Mutational analysis of a nanobody designed against a Verrucomicrobiota plasmid stabilization protein

Target, plasmid stabilization protein from Verrucomicrobiota: MKPHGFHREALEEYARAAEDYAKISPELGGRFYDEIERLIGDVCRAPVLYRRICGPVRRHFSTVFPFAILYEDRPDHVRIVAVMPMHRDPDYWSRRTA

Starting nanobody (VHH), numbered sequentially along the chain: EVQLLESGGGEVQPGGSLRLSCAASGFTLMLYSMSWYRQAPGKQREWVSTINPFAIINYAESVKGRFTISRDNAKNTLYLQMSSLRAEDTAVYYCATESTGIIVEGVDPREYWGQGTLVTVKP

In silico complex, binder last:
């Protein structure tokens, strides 16, 4: 299973979303966390399975929460670029790629 | 200039309540796992509670149900609400960052500790 790391803003939006769901209920926050970790696990097991959407960036959707993870498959790790809510501007993360 | 500054300690009767604060500066608190620890005189420092970046919370069994960890990200501040206090809760309380194993670009992995705030529960 390939290791992963986060762009700082990806971790910020993940953490913020997890806390927002936890404020509704701790159970909901836990389910959100479990789902995002499941998506990360999926991309770390099969980094090239999901299609590119822009340059090196690939996207994997949740079917449980209105979120996707955006990532790059780098030689030594998966780089999580965004934990993206589906209502955001689809390009808001574009400055995180290098 | 990383700094953690605890406050809110004091003397309280058994069964009473206190709220401890830990103001963070020089880093973004929500990106770290944050913990409370305590050390009673003559004893080893013991872990009390942790909140990780994803709002997953864990407590030591000795405080579960009585203490609540929380944070205010806008104020960059960690809290510990203590209730049903007992004599054995008397200690200096510290906030600290934890090593998480989470790899984040531009985030300093070093551990930081506050200087502590004294909580005394009268016998």
């Amino acid at each position: 299973m390939k290791p992963h790391g986060f762009h700082r803003e990806a971790l910020e939006e993940y953490a913020r979303a997890a806390e927002d769901y936890a404020k509704i209920s701790p159970e909901l926050g836990g389910r959100f966390y479990d789902e995002i970790e499941r998506l990360i696990g999926d991309v770390c097991r099969a980094p090239v399975l999901y299609r590119r959407i822009c340059g090196p960036v690939r996207r994997h959707f949740s079917t449980v929460f209105p979120f996707a993870i955006l990532y790059e498959d780098r030689p030594d790790h998966v780089r999580i670029v965004a934990v993206m809510p589906m209502h955001r501007d689809p390009d808001y993360w574009s400055r995180r790629t290098a | 200039e990383v700094q953690l500054l605890e406050s809110g300690g004091g003397e309280v009767q058994p069964g009473g309540s206190l709220r401890l604060s830990c103001a963070a500066s020089g880093f973004t608190l929500m990106l770290y796992s944050m913990s409370w620890y305590r050390q009673a005189p003559g004893k080893q420092r013991e872990w009390v509670s942790t909140i990780n970046p994803f709002a997953i919370i864990n407590y030591a069994e000795s405080v579960k149900g009585r203490f609540t960890i929380s944070r205010d990200n806008a104020k960059n501040t960690l809290y510990l609400q203590m209730s049903s206090l007992r004599a054995e809760d008397t200690a200096v309380y510290y906030c600290a960052t934890e090593s998480t194993g989470i790899i984040v670009e531009g985030v300093d992995p070093r551990e930081y500790w506050g200087q502590g705030t004294l909580v005394t529960v009268k016998p």

All structures and effects on binding described here were computed, not measured.

1. N52G+P53L was predicted to leave binding essentially unchanged, and the starting design remained the parent. In the binder's CDR2, position 52 made no persistent target contact as either residue. P53 had only grazed target A15, and L53 brushed L11 and E19 as well. Binder F54 gained packing against target A18 while binder I56 lost target Y33, changes that may have offset each other.

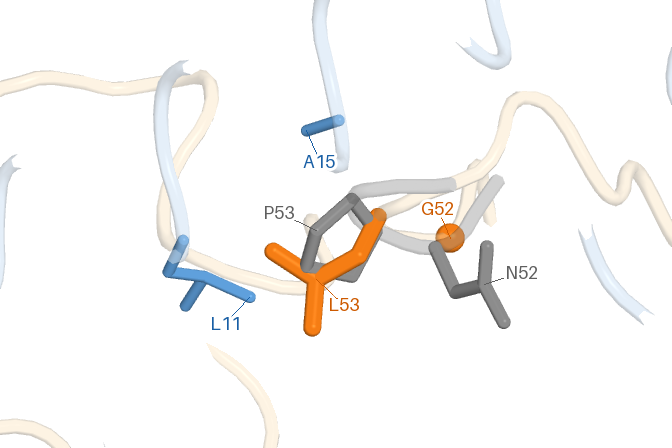
Binder mutations N52G+P53L near target L11 and A15, with old side chains in gray, new ones in orange and target residues in blue. The close-ups each come from a single predicted structure, whose polar contacts are dashed; the text follows the consensus of the predictions, so the two can differ.

2. A55G+V104I was disfavored by the calculation. Removing the methyl group at CDR2 position 55 ended its packing against target E19, and in CDR3, I104 kept the valine's contact with target L11 but not with R8. The salt bridge from binder R71 to target E19 also disappeared, as did the packing of binder M30 against target A15 and R16. Either mutation could have caused the decline.

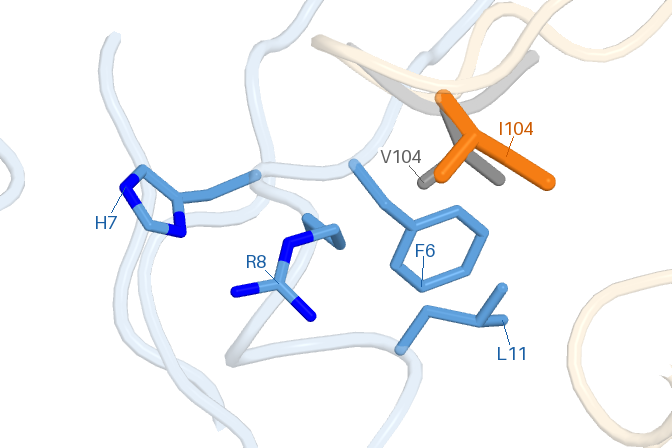
Binder mutation V104I with target F6, H7, R8 and L11.

3. L31V+F54L was computed to be strongly unfavorable. In the parent, CDR1 residue L31 lay against target R8, L11 and E12, and CDR2 residue F54 against target L11, Y14 and Y33. The variant could not be placed reliably on the target. Shrinking both hydrophobic side chains around target L11 may have left too little buried surface to anchor it.

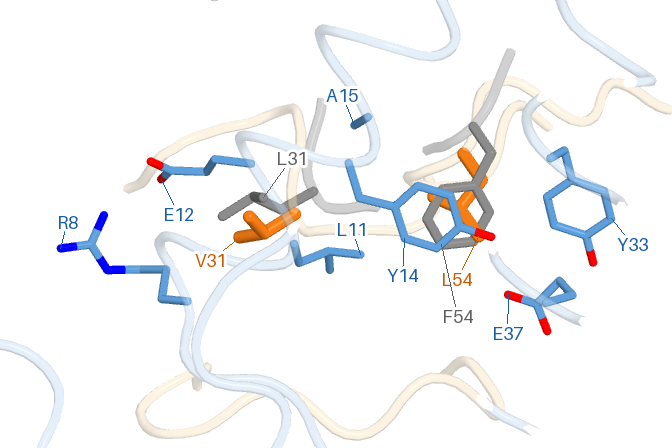
Binder mutations L31V+F54L among target residues including R8, L11, E12, Y14 and Y33.

4. S33G+I103V was predicted to improve binding and became the parent. CDR1 position 33 had no lasting target contact before or after. In CDR3, V103 did what isoleucine had done, resting against target G5 and forming a main-chain hydrogen bond with the backbone of target F6. The contacts therefore did not explain the gain.

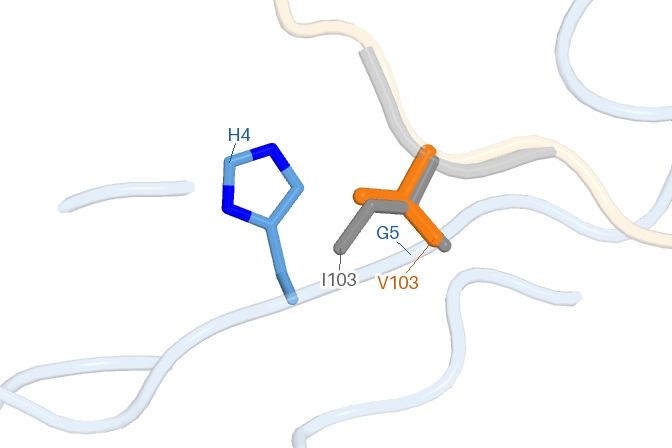
Binder mutation I103V beside target H4 and G5.

5. M30A+F54L made the nanobody much less likely to bind, by the model. CDR1 residue M30 had covered target A15 and R16, whereas alanine held neither. Binder L54 kept the phenylalanine's partners, target L11, Y14, A15 and Y33, though perhaps with a poorer fit. Target L11 gained binder P53 but lost L31, and hydrogen bonds from binder T28 to target R8 and binder N73 to target E19 were lost, suggesting a wider loosening.

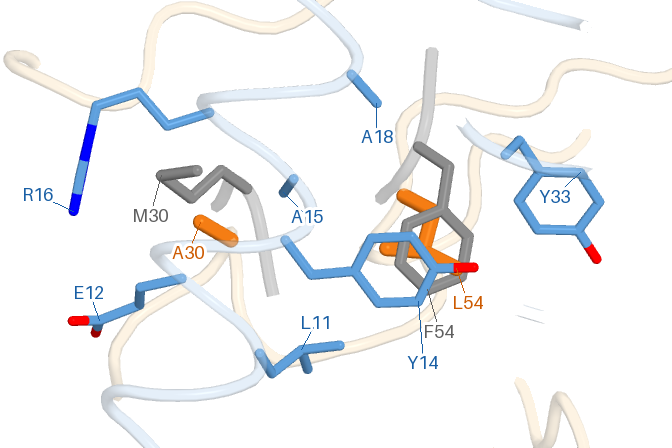
Binder mutations M30A+F54L with target residues including L11, Y14, A15, R16 and Y33.

6. V104I+E105D was strongly disfavored by the calculation. Both CDR3 mutations were conservative: I104 still met target R8 and L11, and D105 retained the backbone hydrogen bond to target F6 and the salt bridge to target R79. Packing at position 105 shifted from target F6 to H7. The shorter aspartate may have satisfied both bonds less comfortably, but the contacts changed little for so large an effect.

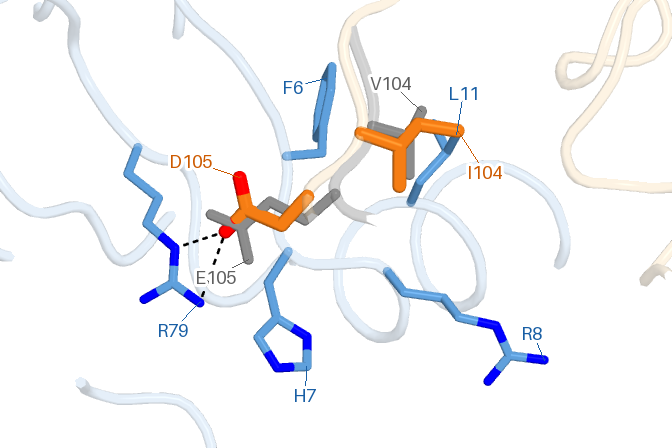
Binder mutations V104I+E105D alongside target F6, H7, R8, L11 and R79.

7. G33A+V103R was computed to be roughly neutral and was not carried forward. Binder position 33 still made no sustained contact. Binder R103 preserved the packing against target G5 and the backbone bond to F6, and also reached target H77. Because that bond uses only main-chain atoms, the position could plausibly accept quite different side chains.

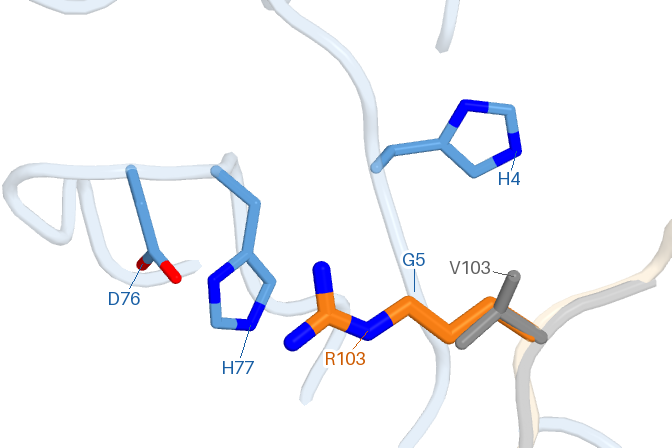
Binder mutation V103R near target H4, G5, D76 and H77.

8. M30W+P53V was predicted to impair binding. Binder W30 lay against target E12 and A15, where methionine had met A15 and R16. Binder V53, like proline, only skimmed target A15, and binder I56 lost its contact with target Y33. A rigid indole may have followed the helix surface less well than flexible methionine, although its effect was not isolated.

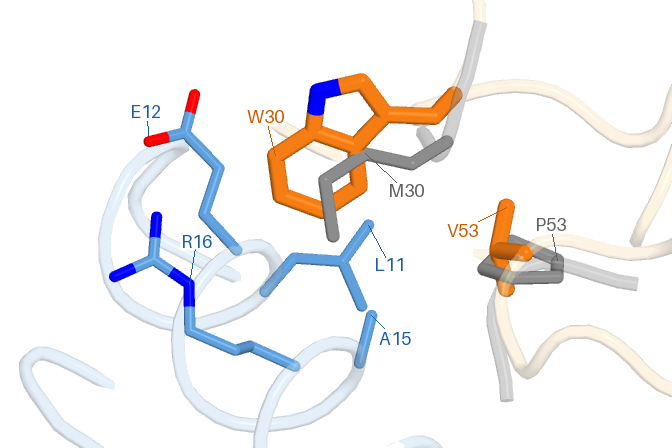
Binder mutations M30W+P53V with target L11, E12, A15 and R16.

9. A55W+N58K was favored by the calculation, and both mutations passed into the parent. Binder A55 had reached only target E19, whereas W55 extended along the helix to A22 and K23. A broad indole suits such a surface, formed by an alanine methyl and the aliphatic stems of charged residues. CDR2 position 58 made no stable contact in either form, so tryptophan was the likelier contributor.

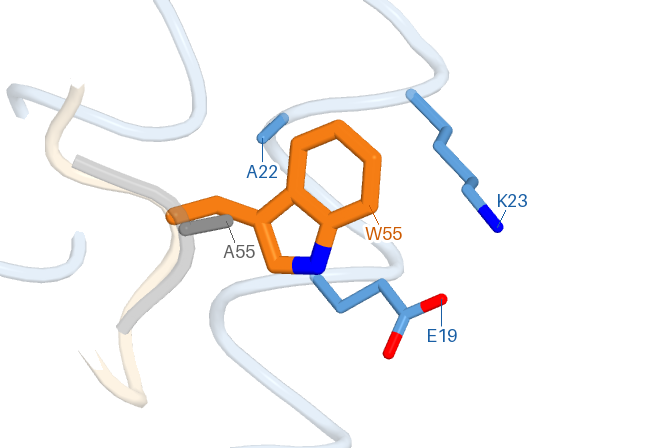
Binder mutation A55W beside target E19, A22 and K23.

10. W55A+P109G was computed to be unfavorable. Returning binder position 55 to alanine gave up target A22 and K23, leaving only E19, while CDR3 position 109 had no persistent contact as proline or glycine. Since binder K58 was still present, the result supported a role for W55, though added loop flexibility from glycine could not be excluded.

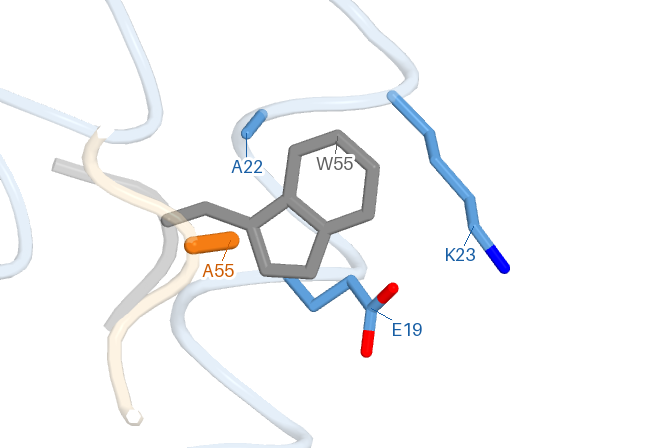
Binder mutation W55A beside target E19, A22 and K23.

11. P53S+I56W made the nanobody more likely to bind, by the model, and this variant became the parent. In CDR2, W56 took over the contact with target Y33, offering an aromatic partner, and S53 lightly touched target L11 and A15. Binder F54 now reached target F6, and binder W55 reached A18. This closer CDR2 fit apparently outweighed the approach of binder D72 to the like-charged target E19 and the lost packing of binder I102 and V103 against target L11 and G5, respectively.

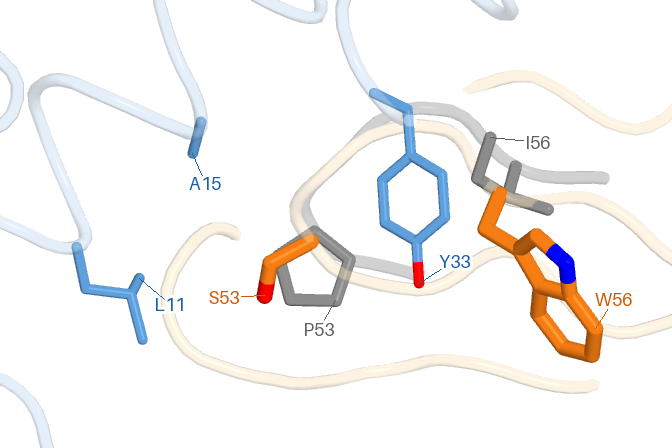
Binder mutations P53S+I56W with target L11, A15 and Y33.

12. F54T+E105S was predicted to impair binding severely, and no dependable binding geometry emerged. In the parent, binder F54 sat among target F6, L11, Y14, A15 and Y33, while binder E105 lay against target F6 and H7 and formed the salt bridge with R79. Small hydroxyl-bearing residues presumably replaced neither the aromatic bulk nor the charge.

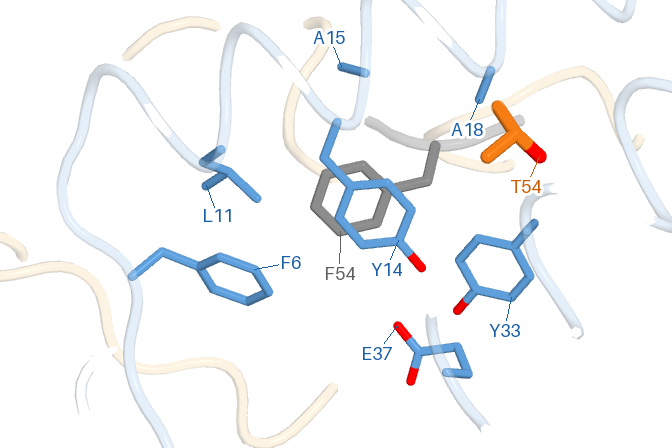
Binder mutation F54T among target residues including F6, L11, Y14, A15 and Y33.

13. S53W+V107D was strongly disfavored, with the calculation settling on no credible complex. Binder S53 had been in marginal contact with target L11 and A15, and CDR3 residue V107 had no regular target partner. Tryptophan may have been too large to fit beside the helix, but an effect of the new charge on CDR3 was also possible.

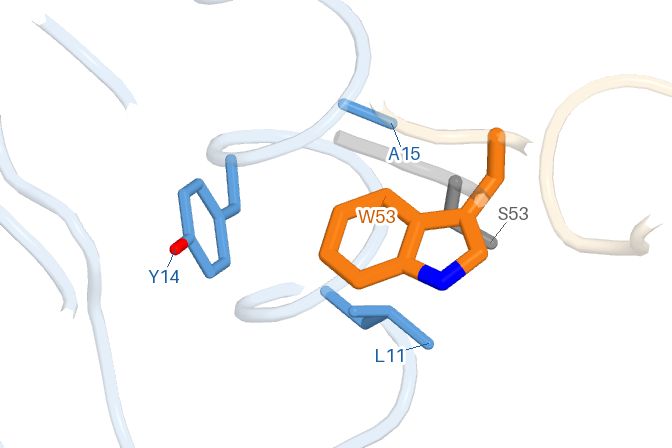
Binder mutation S53W near target L11, Y14 and A15.

14. W55A+W56I was computed to be highly unfavorable. Binder W55 had covered target A18, E19 and A22, whereas alanine merely grazed E19 and A22. Binder I56 still met target Y33, but binder F54 lost target F6 and binder N73 lost its backbone hydrogen bond to target E19. E19 regained its salt bridge with binder R71 and was no longer close to D72, so better charge pairing seemingly could not replace the aromatic packing.

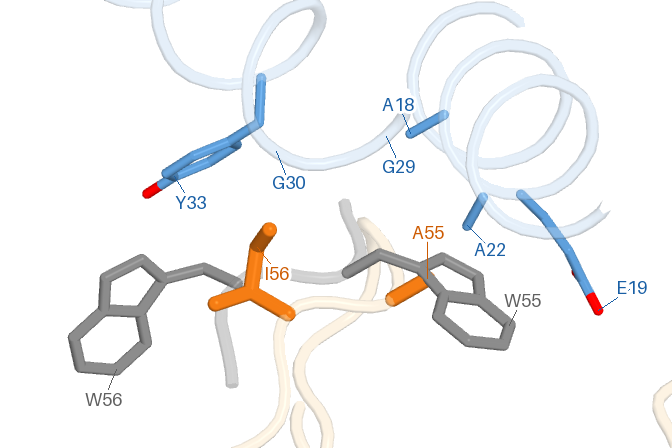
Binder mutations W55A+W56I with target residues including A18, E19, A22 and Y33.

15. S53R+V107F left the nanobody far less likely to bind, by the model. Binder R53 packed against target L11, which serine had only brushed, and target R8 gained a glancing contact from binder F107 and a hydrogen bond from the G106 backbone. Binder D72 also moved clear of target E19. However, binder F54 lost target F6 and binder W55 lost A18, suggesting that the added bulk displaced the CDR2 aromatics.

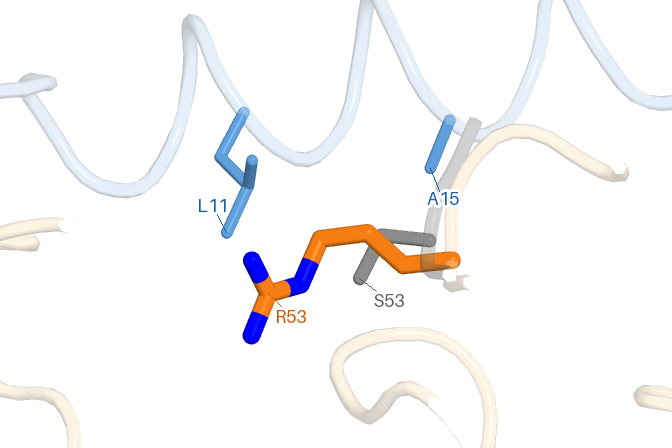
Binder mutation S53R near target L11 and A15.

16. L31W+E105V was disfavored by the calculation. Binder W31 kept the leucine's contacts with target R8 and L11 and exchanged packing against E12 for a hydrogen bond. Binder V105 retained the backbone bond to target F6 but lost the packing against F6, H7 and R79 along with the salt bridge. Those losses offered the more evident explanation.

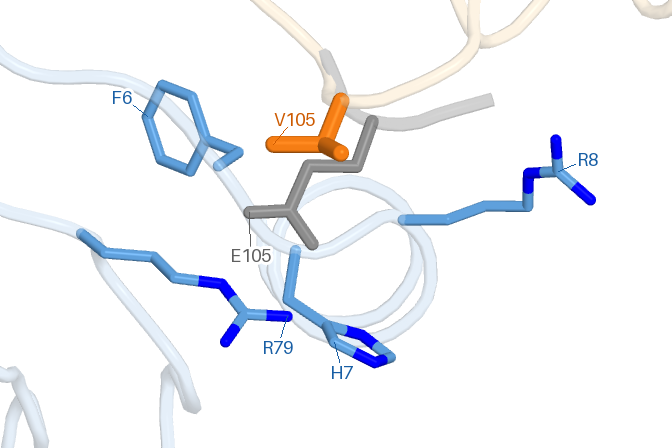
Binder mutation E105V with target F6, H7, R8 and R79.

17. F54Y+W55V was predicted to impair binding greatly, and the variant's position on the target was uncertain. Tyrosine would add a hydroxyl to the largely nonpolar site that binder F54 occupied among target F6, L11, Y14, A15 and Y33. Valine would probably cover less of target A18, E19 and A22 than tryptophan had. Either could have accounted for the result.

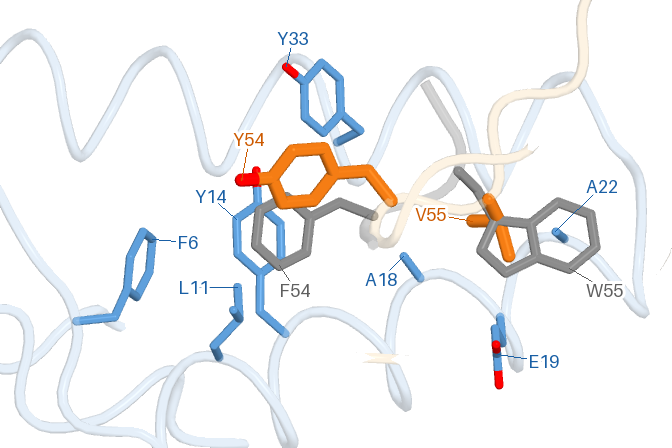
Binder mutations F54Y+W55V with target F6, L11, Y14, A18, E19, A22 and Y33.

The best design overall was variant 11, which carried S33G+P53S+A55W+I56W+N58K+I103V. The calculation strongly favored it over the starting design, and its interface was predicted with confidence.

Final sequence: EVQLLESGGGEVQPGGSLRLSCAASGFTLMLYGMSWYRQAPGKQREWVSTINSFWWIKYAESVKGRFTISRDNAKNTLYLQMSSLRAEDTAVYYCATESTGIVVEGVDPREYWGQGTLVTVKP

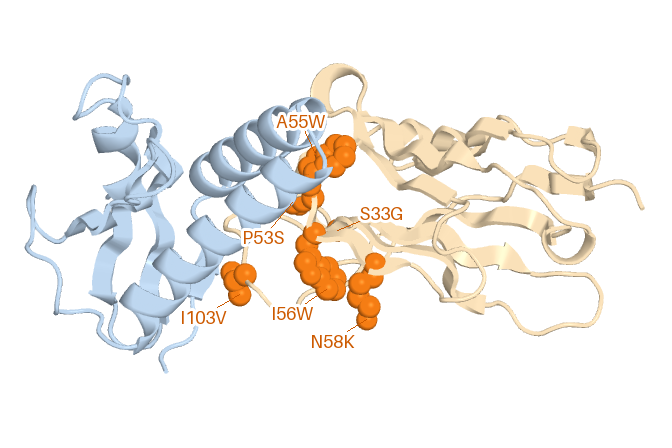
The whole final complex, with the target in pale blue, the binder in pale orange and side chains that differ from the start as orange spheres.

Taken together, the predictions favored a binder that covered the target's helices with hydrophobic side chains and paired with the backbone of the adjacent strand. Because mutations were always made in pairs, preferences at single positions remained inferences. In CDR2, the preferred arrangement was phenylalanine at 54 among target F6, L11, Y14, A15 and Y33, tryptophan at 55 over A18, E19 and A22, and tryptophan at 56 against Y33, with a small serine at 53. In CDR1, aliphatic M30 and L31 covered the target helix between R8 and R16, while framework N73 hydrogen-bonded to target E19.

In CDR3, binder I102 lay against target H4 and F6, and V104 against R8 and L11. Binder positions 103 and 105 both bonded to the backbone of target F6. Position 103 accepted varied side chains, whereas 105 was best as glutamate, whose length and charge suited target R79.

The predictions argued against replacing binder M30, L31, F54 or E105, even conservatively, and against shrinking W55 or enlarging V104 to isoleucine. They also disfavored tryptophan or arginine at 53, at least when combined with a change at 107. New contacts and better charge pairing did not rescue variants in which the CDR2 aromatics lost their packing.